Side-chain replacements in a nanobody against a plant PALP domain protein

The site posed a problem of mixed chemistry. Aliphatic side chains, which are best buried, lay among acidic and basic ones, which are costly to bury without a polar partner. The target was a tryptophan synthase beta chain-like PALP domain-containing protein from Mesangiospermae. All structures and effects on binding described here were computed with a predictive model, and none was measured.

Target sequence: QLSGNKVRKLEFLLSDAVAQGADCVITVGGIQSNHCRATAVAAKYLNLDCYLILRTSKLLVDQDPGLVGNLLVERLLGAHIDLVSKEEYGKIGSVALADLLKKRLLEEGRKPYVIPVGGSNSLGTWGIY

Starting nanobody: DVQLVESGGGLVQPGGSLRLSCAASGDTRHIQSMGWYRQAPGKQRELVATISLYGFIEYADSVKGRFTISRDNAKNTVYLQMNSLRPEDTAVYYCNAKAFHVKRGITDYWGQGTLVTVSS

Residues were numbered sequentially along each chain, not by an antibody scheme. Each mutant was built on and compared with the baseline, the best design up to that point.

1. With K98Y and F100L in CDR3, computed binding fell sharply. Binder Lys98 had rested against target Asp62, and Phe100 against target Pro65, Leu71, Arg75, Ile81 and Leu83. The model could not place the mutant reliably, so the effects of losing the charge and the ring could not be separated.

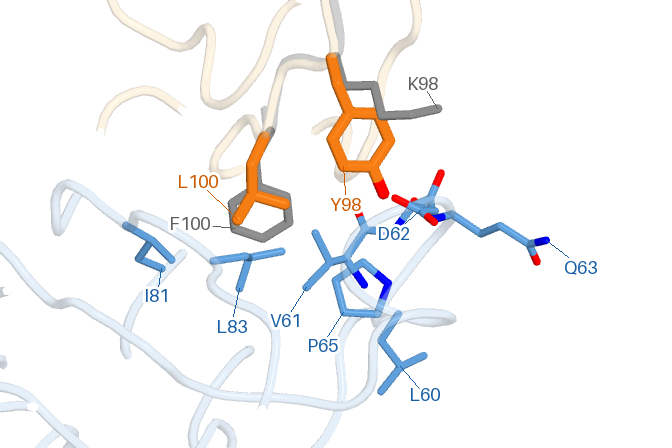
K98Y and F100L overlaid on the baseline pose near target Asp62, Pro65, Ile81 and Leu83, with old side chains gray, new ones orange and target residues blue. Throughout, dashed lines are the polar contacts of just the one model drawn; a bond that most other predictions lack is treated as absent in the text.

2. F56L (CDR2) with F100Y made the nanobody much less likely to bind, by the model. Binder Phe56 had spanned target Glu87, Glu88 and Lys91, whereas leucine reached only Glu88. Tyr100 hydrogen-bonded to target Arg75 but lost Leu71. Reduced coverage at 56 or a hydroxyl in a largely apolar patch may have been responsible.

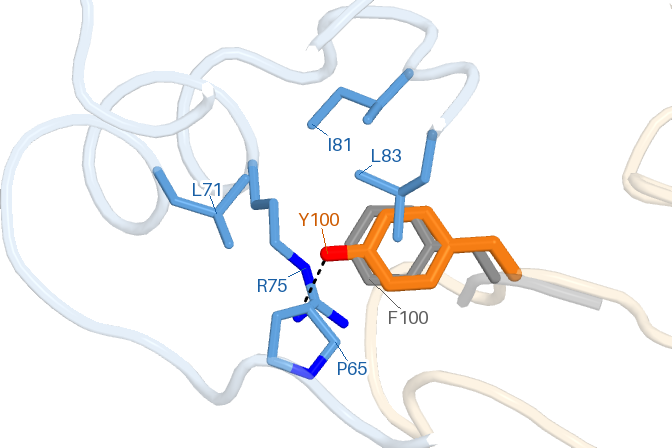
F100Y beside target Pro65, Leu71, Arg75, Ile81 and Leu83.

3. Computed binding went up with F56Y and V102P (CDR3), and both entered the baseline. Tyr56 covered the same charged residues as phenylalanine. Pro102 kept the backbone hydrogen bond to target Arg75 without valine's packing, while binder Ile106 gained target Pro65 and Phe100 lost Leu71. The contacts gave no clear explanation, although proline may have stiffened the loop.

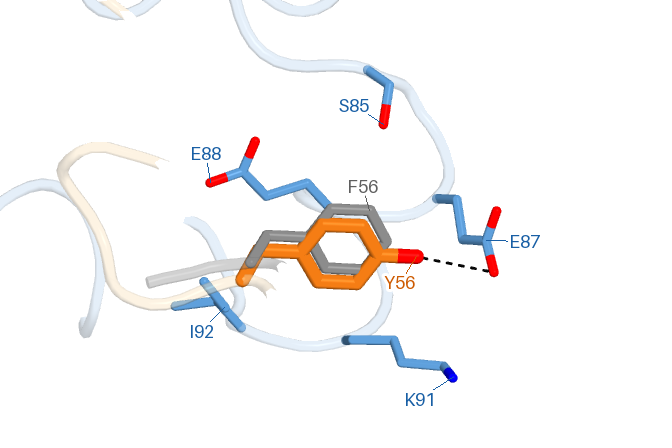
F56Y beside target Glu87, Glu88 and Lys91.

4. H30Y (CDR1), S52T (CDR2) and A99T (CDR3) raised computed binding and were carried forward. Thr52 preserved serine's hydrogen bond to target Glu88 and also packed against it, plausibly through the added methyl group. Positions 30 and 99 made no persistent target contact before or after, though indirect contributions remained possible.

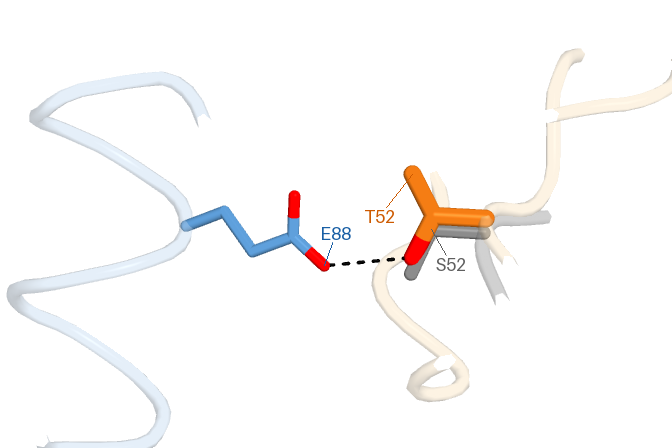
S52T beside target Glu88.

5. Y56F with E58D in CDR2 left computed binding essentially unchanged, and the baseline stood. Phe56 kept tyrosine's contacts, while the shorter Asp58 lost the salt bridge to target Lys58. Unless the effects cancelled, neither the hydroxyl nor this ion pair contributed much.

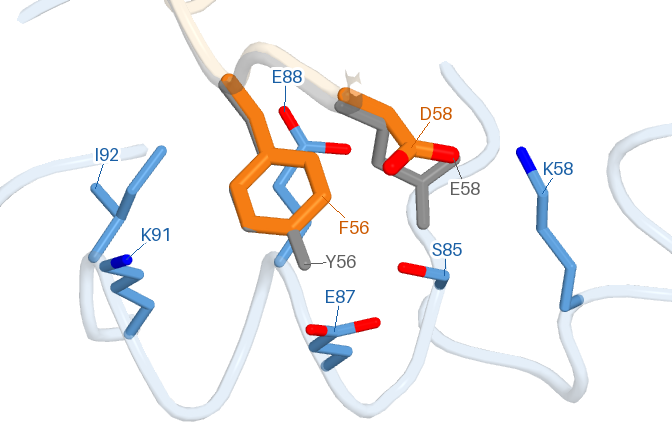
Y56F and E58D near target Lys58, Glu87, Glu88 and Lys91.

6. The mutant carrying K98M and P102I was far less likely to bind, by the model. It had no reliable docked position. Methionine removed the positive charge beside target Asp62, and isoleucine freed the backbone that had bonded to target Arg75. Both mutants lacking Lys98 had now lost their pose, but each carried a second replacement.

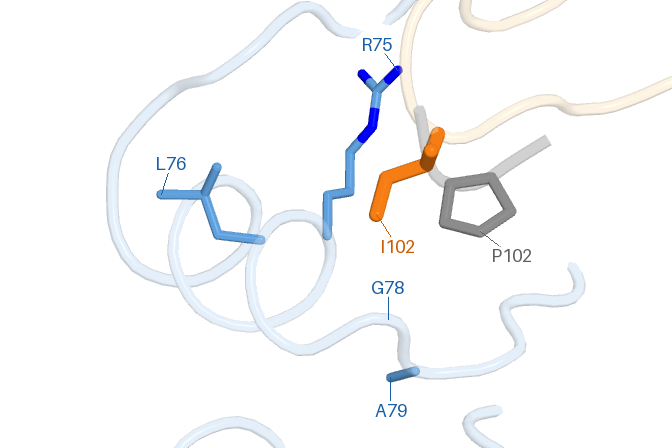
P102I overlaid on the baseline pose near target Arg75, Leu76 and Gly78.

7. Y56K and F100V drove computed binding far down. Again no dependable pose emerged. Both replacements removed rings, one from the target's Glu87–Lys91 helix and one from its Pro65, Ile81 and Leu83 patch. Flexible lysine and short valine probably covered these surfaces poorly.

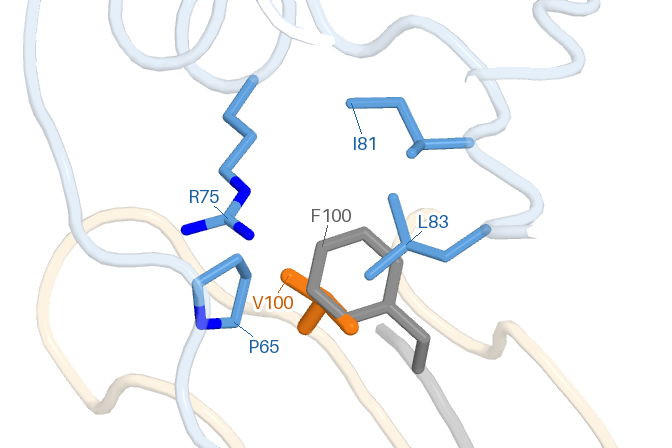
F100V near target Pro65, Arg75, Ile81 and Leu83.

8. R29S (CDR1) with L53V (CDR2) made the nanobody more likely to bind, by the model, and this mutant became the baseline. Arg29 had lacked a stable partner, whereas Ser29 formed a backbone hydrogen bond with target His80. Binder Tyr30 settled against His80, and Pro102 against target Arg75 and Gly78. Leu53 had grazed target Asp82 and Arg104, and valine grazed only the latter. The smaller side chains may together have allowed a closer fit.

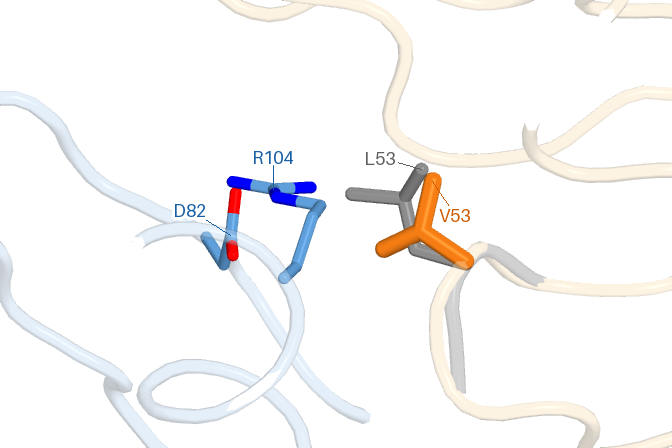
L53V near target Asp82 and Arg104.

9. Computed binding dropped steeply with Y54F (CDR2), Y56L and P102I. Binder Tyr54 had nestled among target Ile53, Val84, Leu97, Leu100 and Leu101 while hydrogen-bonding to Asp82. Phenylalanine lost that bond and Leu101, although it reached Glu88. Leu56 touched only Glu88, Ile102 kept the backbone bond but not proline's packing, and the salt bridge to target Lys58 disappeared. No single loss could be blamed.

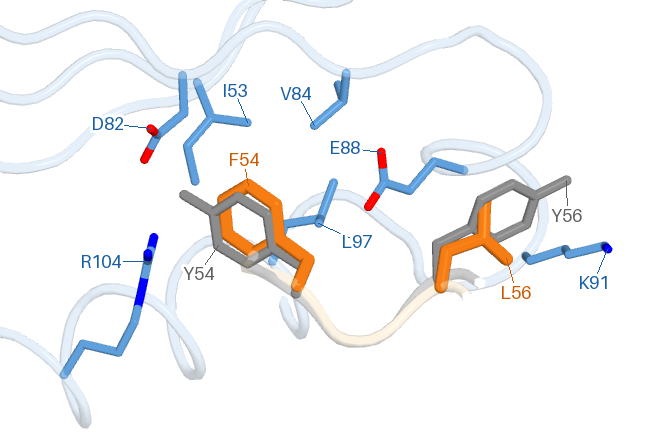
Y54F and Y56L near target Ile53, Asp82, Val84, Glu88 and Lys91.

10. I106Y and D108N in CDR3 produced no clear change in computed binding and were not kept. Ile106 had lain along target Gln63, Asp64 and Pro65. Tyrosine gave up Pro65 for Asp62, bonding to its backbone, and binder Lys98 formed a salt bridge with Asp62. Position 108 stayed out of steady contact. The polar gains may merely have offset the lost packing.

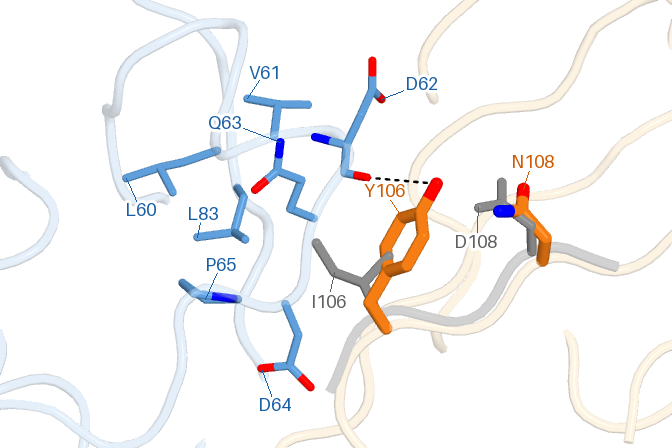
I106Y and D108N near the target loop from Asp62 to Pro65.

11. With F100L, K103R (CDR3) and I106Y, the nanobody was about as likely to bind, by the model, so the baseline remained. Leu100 held target Pro65, Ile81 and Leu83 but not Arg75, which position 103 only brushed as either residue. Tyr106 made hydrogen bonds with target Asp62 and Asp64, and the backbone of binder His101 with Arg75. These may have compensated for the missing ring.

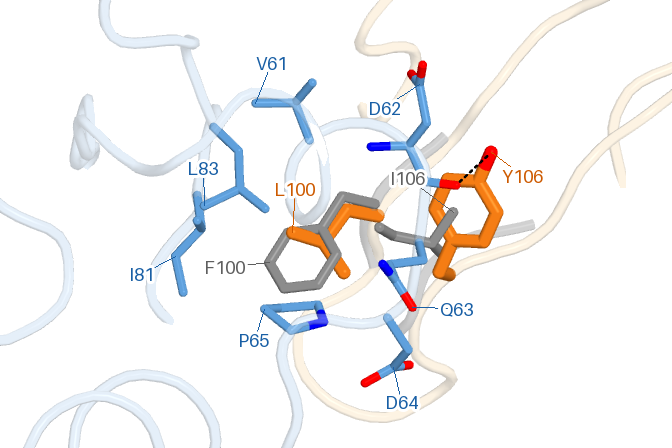
I106Y and F100L near target Asp62, Asp64, Pro65, Ile81 and Leu83.

12. Computed binding held level with K103R, I106Y and T107R (CDR3), and none was retained. Arg103 now hydrogen-bonded to the backbone of target Leu76, Tyr106 again bonded to Asp62 and Asp64, and position 107 had no lasting contact either way. Such bonds may have added little because exposed groups must first shed water.

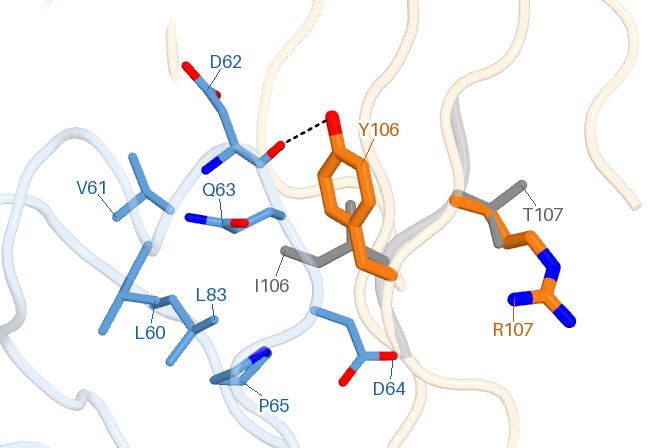
I106Y and T107R near the target loop from Asp62 to Pro65.

13. T52S, Y54V and Y56L caused a large fall in computed binding. Ser52 disengaged from target Glu88, Val54 retained only Ile53 and Leu101, and Leu56 traded Glu87 and Lys91 for Ile92. Binder Gln32 also lost its bond to the backbone of target Ile81, and binder Arg71 approached the similarly charged target Arg104. Shrinking these CDR2 side chains apparently unsettled the wider interface.

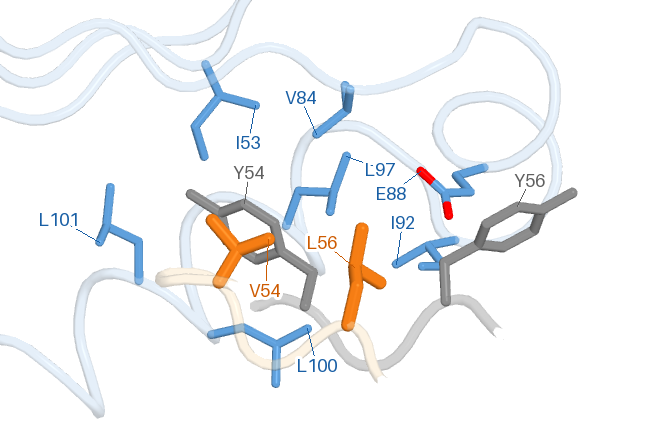
Y54V and Y56L near target Ile53, Glu88, Ile92 and Leu101.

14. Y56A with P102Q was less likely to bind, by the model. Alanine kept only target Glu88 of the residues tyrosine had covered. Gln102 preserved proline's contacts and added a hydrogen bond to the backbone of target Gly78. The missing ring was the more evident cause, although lost loop rigidity may have contributed.

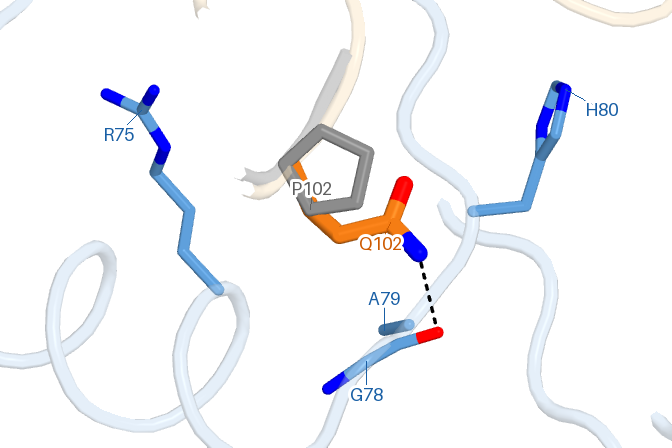
P102Q beside target Arg75, Gly78 and His80.

15. Computed binding went down markedly with T52S, P102V and I106A. Ser52 kept the hydrogen bond to target Glu88 but not the packing, and Val102 exchanged target Gly78 for Ile81. Ala106 contacted only target Asp64, giving up Gln63 and Pro65. Binder Ser29 and Tyr30 both left target His80, suggesting a loosening across all the CDRs.

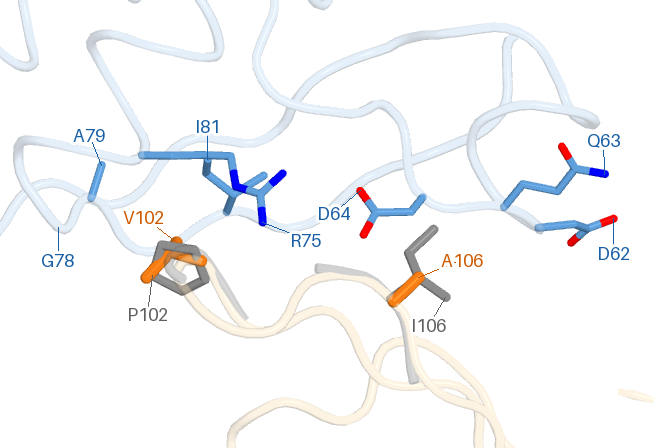
I106A and P102V near target Gln63, Asp64, Arg75, Gly78 and Ile81.

16. Y54M and E58Y made the nanobody much less likely to bind, by the model. No trustworthy pose was found. Methionine could supply neither tyrosine's flat ring nor its hydroxyl for target Asp82, and Tyr58 could not form an ion pair with target Lys58. That pair had seemed dispensable in mutant 5, which pointed to position 54, though the bulk of Tyr58 remained a possible cause.

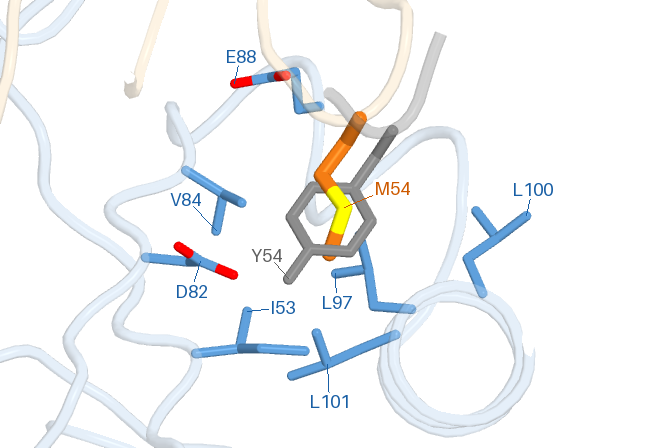
Y54M near target Ile53, Asp82, Val84, Leu97 and Leu101.

17. Y56W with G105Y (CDR3) lowered computed binding. Tryptophan covered the same target residues as tyrosine. Gly105 had skimmed target Arg75, whereas Tyr105 lay against Asp64. Binder Pro102 lost its packing with Arg75 as the backbones of binder His101 and Arg104 bonded to it. These mixed changes did not explain the decline.

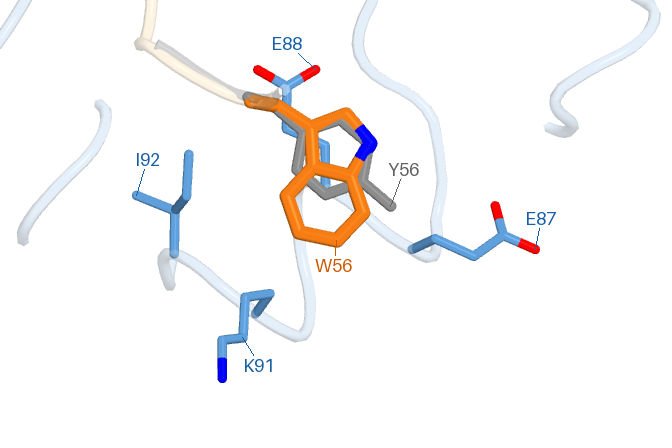
Y56W beside target Glu87, Glu88, Lys91 and Ile92.

18. With T52S, F100L and K103G, computed binding went down. Ser52 again bonded to target Glu88 without packing. Both Leu100 and Pro102 lost their packing against target Arg75, although the backbone of binder Arg104 gained a bond to it. Gly103, like lysine, scarcely met the target. Several small packing losses may have accumulated.

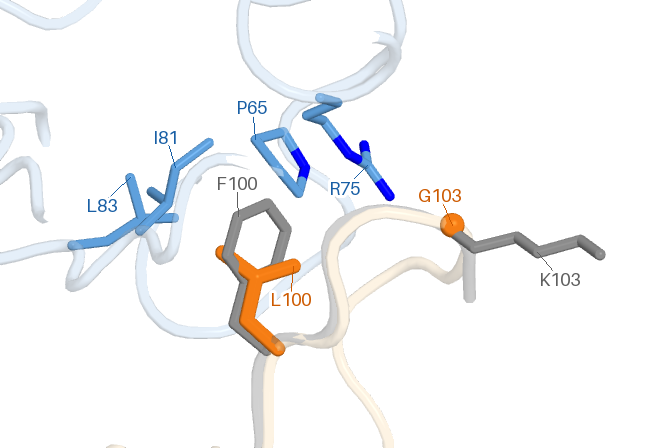
F100L and K103G near target Pro65, Arg75, Ile81 and Leu83.

Mutant 8 was the best design overall, carrying R29S, H30Y, S52T, L53V, F56Y, A99T and V102P. Its computed binding was far above that of the starting nanobody, and its interface was predicted with confidence.

Final nanobody: DVQLVESGGGLVQPGGSLRLSCAASGDTSYIQSMGWYRQAPGKQRELVATITVYGYIEYADSVKGRFTISRDNAKNTVYLQMNSLRPEDTAVYYCNAKTFHPKRGITDYWGQGTLVTVSS

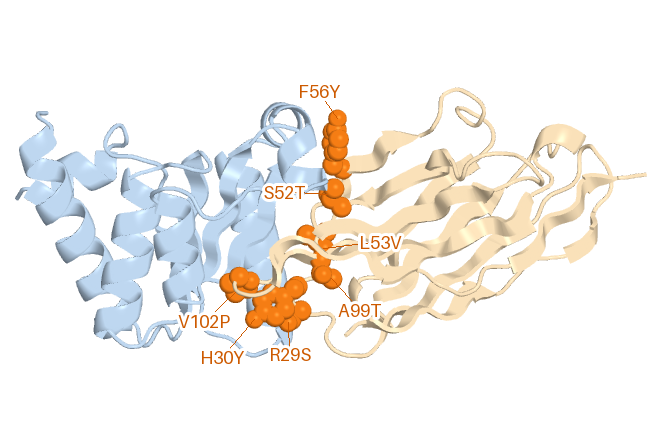
The final complex, with the target pale blue, the nanobody pale orange and side chains differing from the start as orange spheres.

Although replacements were never tested singly, the predictions favored an interface built on rings. Binder Tyr54 suited the target's aliphatic pocket and its neighboring Asp82, tyrosine or phenylalanine at 56 covered Glu87, Glu88 and Lys91, and Phe100 fitted the patch around Pro65, Ile81 and Leu83. Around these, they favored Thr52 against target Glu88, Pro102 at Arg75, and a bulky residue at 106, either isoleucine or tyrosine, along the Asp62–Pro65 loop. Binder Ser29 and Tyr30 engaged target His80, and Gln32, never varied, bonded to the adjoining strand.

The predictions argued against replacing Tyr54 or Lys98, placing non-aromatic residues at 56, or shortening 52 or 106. Leucine at 100 was tolerated only alongside Arg103 and Tyr106. Extra peripheral hydrogen bonds from CDR3 side chains brought no evident gain in computed binding, and the model favored preserving close packing over adding them.